# Redesigning a minibinder for protein-L-isoaspartate O-methyltransferase

Target, protein-L-isoaspartate O-methyltransferase from Hyphomicrobiales: MDDFTSLRRNMVDCQLRTYDITDRAALAAADSVPREAFVPETLSHLAYLDQSIALPGTGRALMTPMVAVRMIQELDPQPGEDVLEYAGGSGYGAALMDHMGAKAVLWEPDAAARALAEAALGRAGAGGVTVTAAQPAPANFDAILVSGSCEIAPETLFPLLRPEGRLIVVEGVGRAARVKLYLKSSDVVSGRPVFDAAAPVVAEFRRPAAFVF

Starting binder: MSEEERIERVARRFKELLERALEELNEEGELGDIEVEFKSSVEYLGSRYYAFRVKTRDGIYIFVFRVDEDGNVYYSFSFREYDERLKEFLESL

All structures and effects on binding described here are computational predictions, not measurements.

## Y44E, G59K, I60F and F79A

Would this mutant be preferred over the template, the best design so far, for engaging the target? No, it is predicted to bind far worse, and the starting design stays.

In the template, Tyr44 on strand 1 lies against the target's Leu43, Leu46 and Ala54 and hydrogen-bonds to the Ala54 backbone. On strand 3, binder Gly59 grazes target Asn10, while Ile60 meets target Asp3, Ser6 and Asn10. The binder's loop residue Phe79 rests on target Cys14. The mutant has no reliable docked position. A charged glutamate probably suits the leucine patch poorly, but any of the four swaps could contribute.

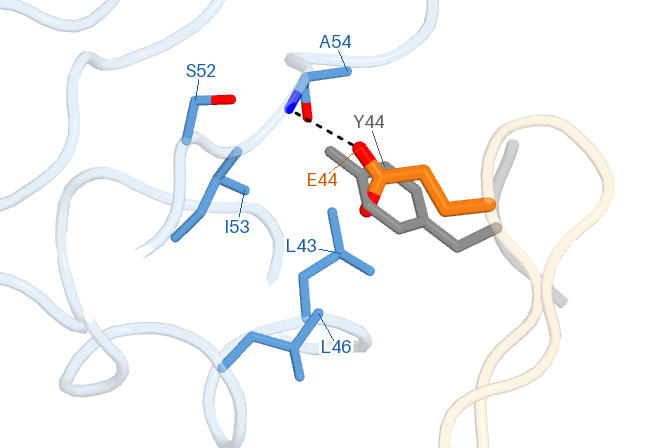
Y44E near target Leu43, Leu46 and Ala54, with the old side chain gray, the new one orange and target residues blue. Here and below, any dashes link polar atoms that lie close in one sampled model; the text follows the consensus of the predictions, so the two can differ.

## Y61I

Does Y61I damage binding? It does; predicted binding suffers, and the swap is dropped.

Binder Tyr61, on strand 3, leans on target Asn10. Isoleucine gives that up and only brushes target Leu7, and binder Ser76 loses touch with target Leu49. A short, branched side chain may cover Asn10 less well than a flat ring.

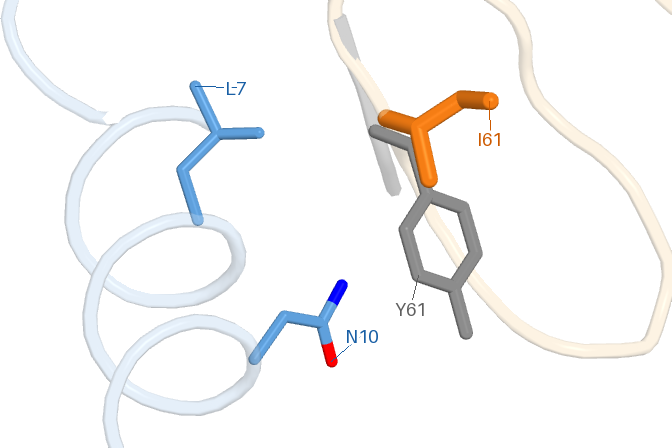
Y61I beside target Leu7 and Asn10.

## R53H, I60T, Y61Q and F79I

Which way does affinity move with these swaps? Essentially nowhere in the prediction, so the template stays.

On strand 2, binder His53 replaces arginine's salt bridge to target Asp3 with a hydrogen bond and also reaches target Leu7. Binder Thr60 loses isoleucine's packing but makes backbone hydrogen bonds to target Ser6 and Asn10. Binder Gln61 only skims target Leu7 and Asn10, Ile79 keeps the contact with target Cys14, and Ser76 leaves target Leu49. Gains and losses may cancel.

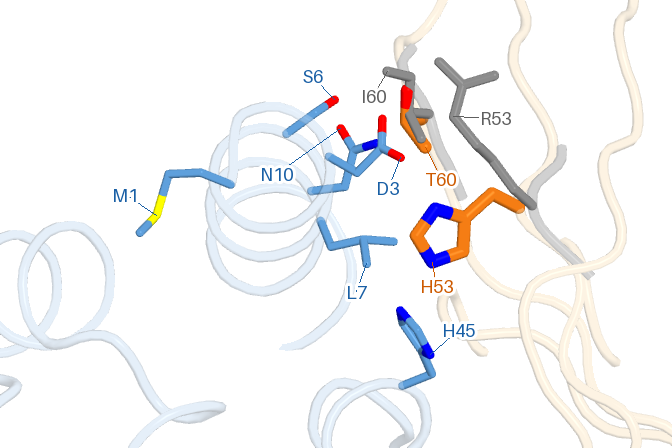
I60T and R53H near target Asp3, Ser6, Leu7 and Asn10.

## Y44K, L45V, Y61L and F79L

Do these swaps make the binder bind better? No, it is expected to bind far worse, and they are discarded.

No dependable complex emerges. The template's Tyr44 and its loop neighbor Leu45 both cover target Ala54, while its Tyr61 and Phe79 meet target Asn10 and Cys14. Three aromatic rings disappear together. Putting a charge at position 44, next to the target's leucines, is again a plausible but unproven cause.

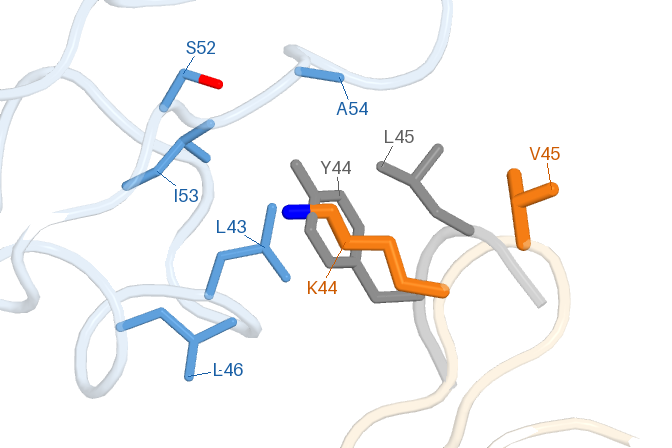
Y44K and L45V near target Leu43, Leu46 and Ala54, with the mutant laid onto the template's pose.

## A51P

How does A51P rate as a modification? Very harmful, most likely, to predicted binding; the template is unchanged.

Binder Ala51 makes only glancing contact with target His45, yet the mutant cannot be docked with confidence. Position 51 lies within strand 2. Proline lacks a backbone amide hydrogen and restricts backbone angles, so it probably distorts the sheet that presents the binding residues.

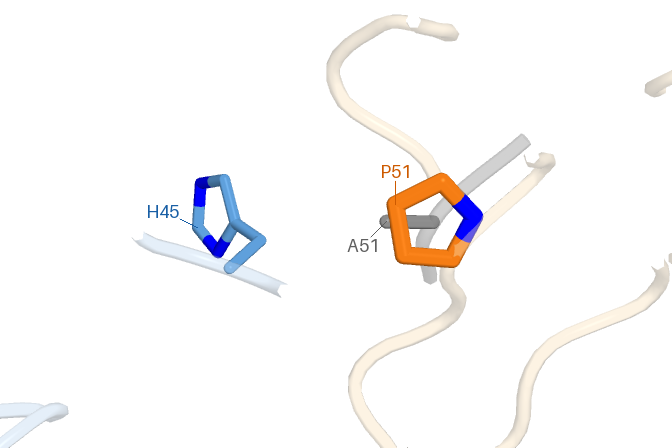
A51P beside target His45.

## Y49H

Should the Y49H mutant bind worse than the template? No, it is predicted to bind far better, and it becomes the new template.

Binder position 49, on strand 2, sits against target Leu46 with either ring. Elsewhere, binder Val42 gains contact with target Thr42, and binder Ile60 loses target Asp3. The smaller ring may let the sheet settle more comfortably, but these modest changes do not explain so large a gain.

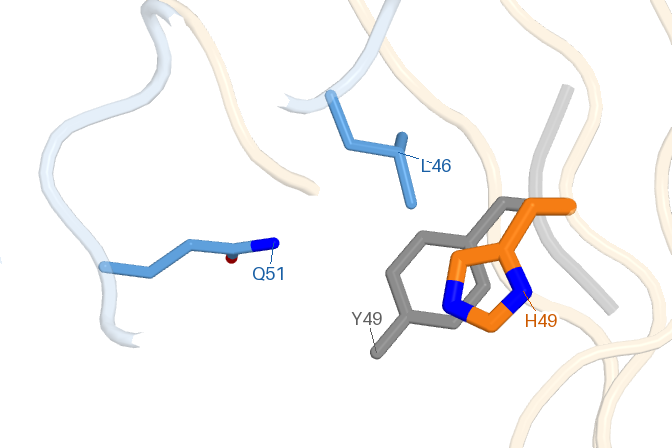
Y49H near target Leu46 and Gln51.

## S40N

Would S40N be preferred over the template? No, the two are predicted to bind about equally, and Ser40 stays.

Binder Ser40, on strand 1, hydrogen-bonds to target His45, whereas asparagine bonds to the backbone of target Thr42. Target His45 loses binder Lys39 but picks up Ala51 and a hydrogen bond from His49. Binder Val42 leaves target Thr42 and Leu43, while binder Ile60 regains target Asp3. This edge of the interface seems to allow alternative arrangements of similar worth.

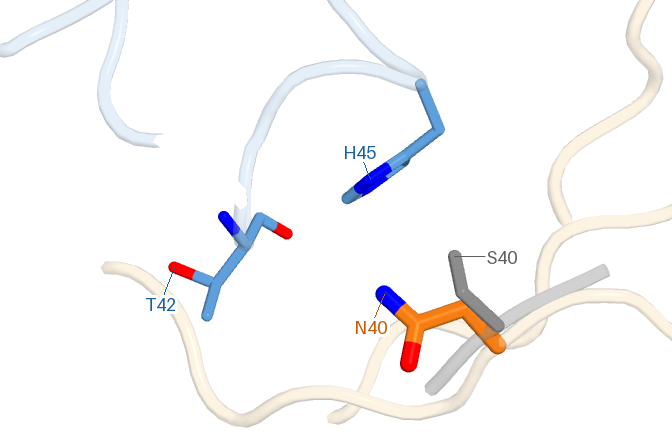
S40N near target Thr42 and His45.

## R53L, I60L and F79H

Do these swaps damage binding? They don't; computed binding improves, and all three enter the template.

Binder Leu53 gives up the salt bridge to target Asp3 but nestles against both Asp3 and Leu7. Binder Leu60 keeps the contact with target Ser6 and the backbone hydrogen bond to Asn10, and adds Asp3 and Leu7. Binder position 79 has no consistent contact before or after. Elsewhere, binder Ile62 gains target Leu49, and Tyr44 loses target Pro56. Better nonpolar cover of target Leu7 is a reasonable explanation, though no swap is tested alone.

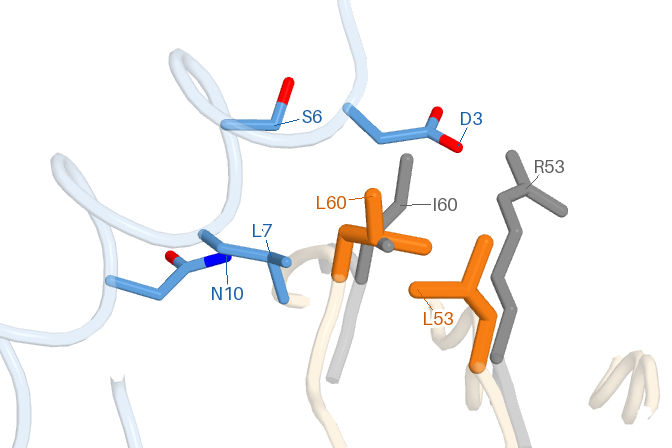
I60L and R53L against target Asp3, Ser6, Leu7 and Asn10.

## K39G, S40A, L45M and S78A

In which direction does affinity move with this set? Steeply downward in the model, so none of it is kept.

The template's Lys39, on strand 1, forms a salt bridge with target Asp3 and lies against target His45. Glycine loses the bridge and hardly reaches His45. Binder Ala40 still touches that histidine but cannot hydrogen-bond through its side chain. Binder Met45 retains target Ala54, and loop residue Ala78 firms up a faint contact with target Leu49.

Binder Ala51 gains target His45, but Leu53 loses target Asp3 and Arg80 loses its hydrogen bond to target Thr18. The lost polar interactions probably outweigh the added packing, and glycine may also loosen the strand.

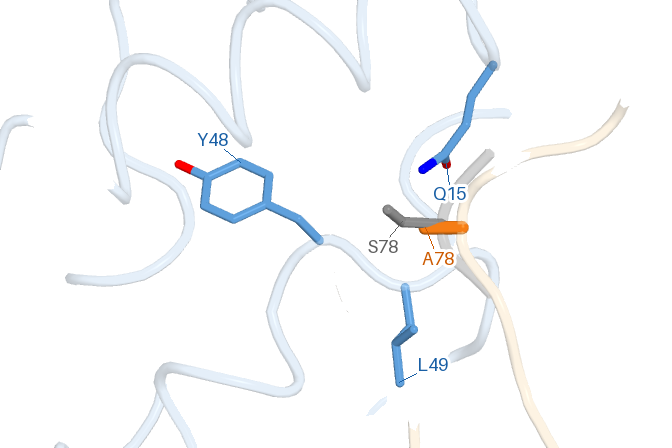
S78A near target Gln15, Tyr48 and Leu49.

## V42Q, Y44K and I62M

Does this trio improve binding? No, predicted binding is far worse, and the template stands.

The model finds no convincing placement for the mutant. In the template, Val42 covers target Thr42 and Leu43, next to Tyr44 on the same leucine patch. Binder Ile62, on strand 3, meets target Leu7, His45 and Leu49. Polar and charged side chains on strand 1 probably leave the patch without a suitable partner; methionine's own effect cannot be separated here.

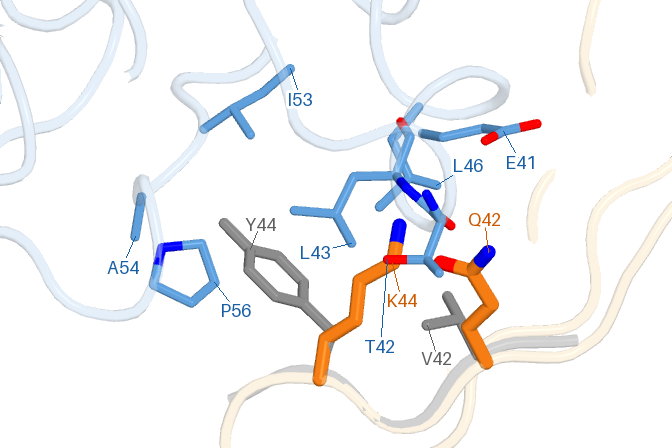
Y44K and V42Q near target Thr42, Leu43, Leu46 and Ala54, with the mutant laid onto the template's pose.

## Y44A, L53G, I62Q and H79Q

How do these swaps rate? Most likely very harmful to modelled binding, and all are rejected.

Again there is no trustworthy docking. Binder Ala44 lacks the ring that covered target Leu43, Leu46 and Ala54. Binder Gly53 has no side chain for target Asp3 and Leu7, and Gln62 puts an amide where isoleucine met target Leu7 and Leu49. Binder His79 had no stable contact to lose. Stripping nonpolar surface from several sites is the likely problem. Since alanine is uncharged, the failures involving position 44 may reflect loss of the tyrosine more than added charge.

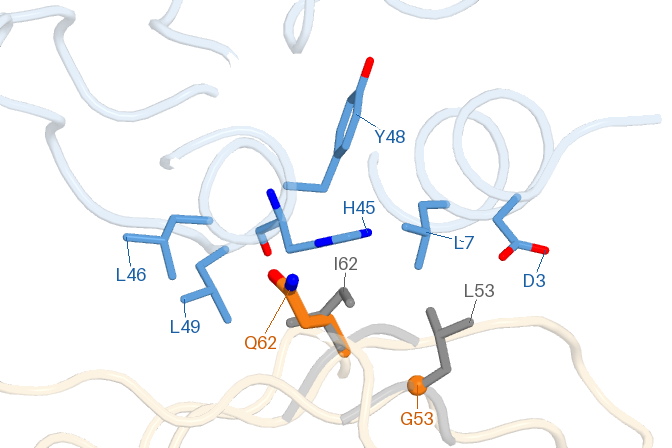
I62Q and L53G near target Asp3, Leu7, His45 and Leu49, with the mutant laid onto the template's pose.

## I62V

Should the I62V mutant bind worse than the template? No, it is expected to bind about the same, and it is not adopted.

One carbon smaller, binder Val62 keeps target Leu49 but no longer reaches target Leu7 or His45. Those contacts appear dispensable, perhaps because binder Leu53 and Leu60 already cover Leu7.

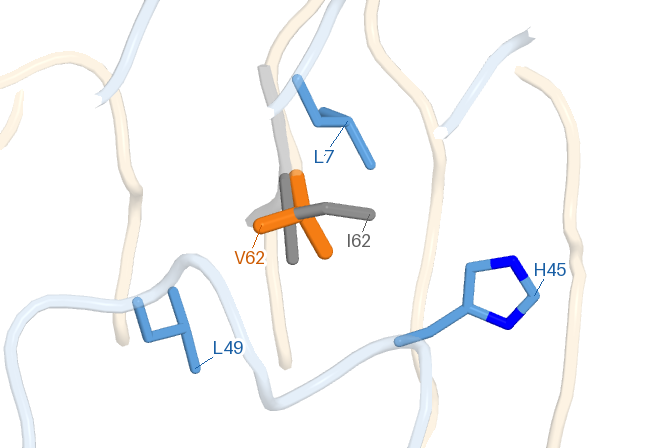
I62V near target Leu7, His45 and Leu49.

## T56I, Y61H, I62M and L93M

Would this mutant be preferred over the template? Yes, it is predicted to bind better, and all four swaps are carried forward.

Binder His61 holds on to target Asn10 and adds Cys14, consistent with a ring suiting this spot. Binder Met62 keeps target Leu7 and His45 but releases Leu49. Binder positions 56, on strand 2, and 93, at the chain's end, make no lasting target contact before or after. His61 is a plausible contributor, though the credit cannot be divided. Methionine is evidently tolerated at 62, which points toward V42Q or Y44K in the earlier mutant that contained it.

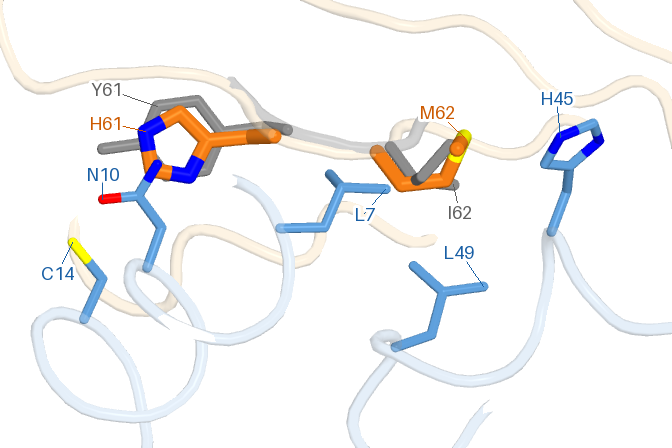
I62M and Y61H near target Leu7, Asn10, Cys14, His45 and Leu49.

## L45A

Does L45A damage binding? It doesn't; predicted binding is stable, and the template keeps Leu45.

Shortening this binder loop residue removes its contact with target Ala54, and binder Ser76 slips off target Leu49. Neither contact seems essential here, possibly because binder Tyr44 also covers Ala54.

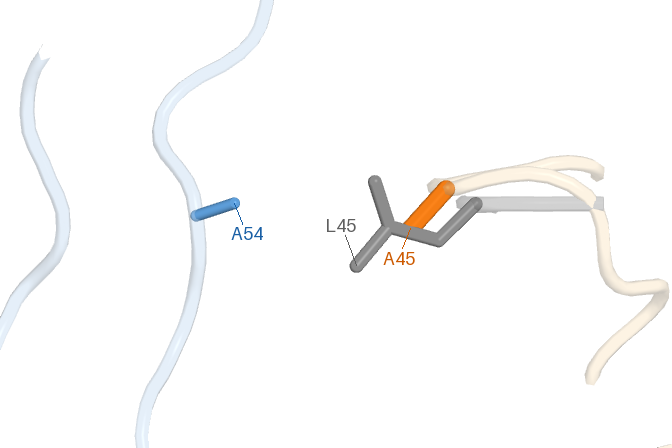
L45A beside target Ala54.

## S78F

Which way does affinity go with S78F? Downward, by prediction, so serine stays.

Binder Ser78 touches target Leu49 and hydrogen-bonds through its backbone to target Gln15. Phenylalanine presses against target Asn10, Gln15 and Leu49, but the hydrogen bond disappears. Binder His61 loses target Asn10, and Arg80, on helix 2, loses both its hydrogen bond to target Thr18 and its contact with Met66. The bulky ring seems to gain contacts by displacing more useful ones.

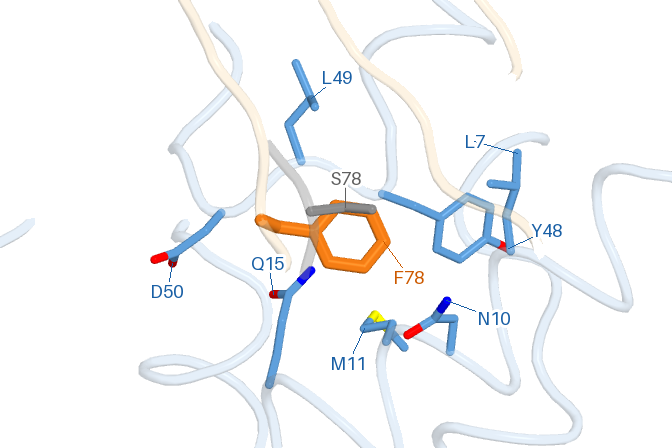
S78F near target Asn10, Gln15, Tyr48 and Leu49.

## H49Q, L60S, F63L and M93A

Do these swaps strengthen binding? No, modelled binding is far worse, and the template is retained.

The binder shifts on the target. Its Gln49 no longer holds target Leu46, and its Ser60 loses all of leucine's contacts with target Asp3, Ser6, Leu7 and Asn10. On strand 3, binder Leu63 grazes target Leu7 and Asn10, where phenylalanine had no regular contact; position 93 still has none.

Binder Met62 now meets target Asp3 and Ser6, and Arg66 meets target Leu46. Meanwhile, binder Ser40, Leu45 and His61 lose target His45, Ala54 and Asn10, respectively. Weakening positions 49 and 60 together may unseat the sheet, although F63L could also alter the fold.

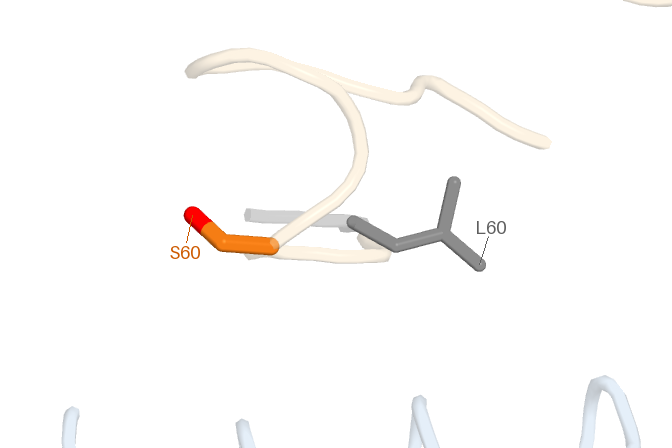
L60S, with the old binder laid onto the new pose and no target residue close enough to be drawn.

## The final design

The best design overall combines Y49H, R53L, T56I, I60L, Y61H, I62M, F79H and L93M. It is predicted to bind far better than the start, with a confidently modelled interface.

Final binder: MSEEERIERVARRFKELLERALEELNEEGELGDIEVEFKSSVEYLGSRHYAFLVKIRDGLHMFVFRVDEDGNVYYSFSHREYDERLKEFLESM

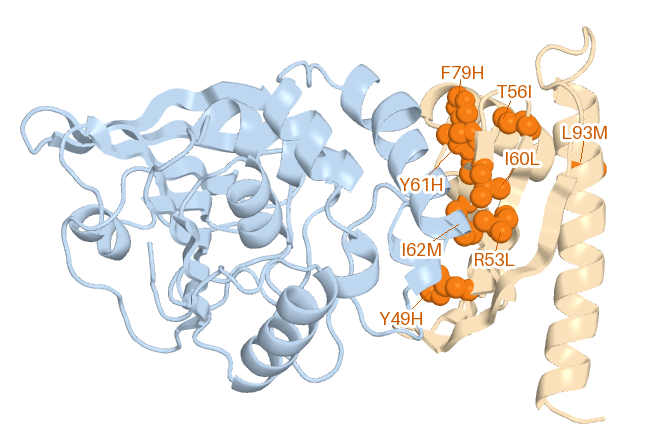
The whole final complex, with the target pale blue, the binder pale orange and side chains that differ from the start as orange spheres.

## What this target wants from a binder

The predictions favor an intact sheet that covers the target's leucines. At target Leu43, Leu46 and Leu49, that means binder Val42, Tyr44, His49 and Val64. Histidine in place of tyrosine at 49 is the only gain traced to a single swap. Every mutant lacking Tyr44 loses its reliable docking, though each carries other swaps too.

Along the target helix bearing Leu7, the predictions favor leucines at binder positions 53 and 60, and a ring at 61 against target Asn10. Binder position 62 accepts isoleucine, valine or methionine, and 45 can shrink to alanine.

Around the rim, the favored design keeps polar links from binder Lys39 to target Asp3, Ser40 to target His45, Ser78 to target Gln15, and Arg80 to target Cys14 and Thr18. Asparagine also serves at 40. The predictions argue against proline at binder position 51, isoleucine at 61, a bulky ring at 78, and replacing several of the sheet's main contact residues with tiny or charged ones.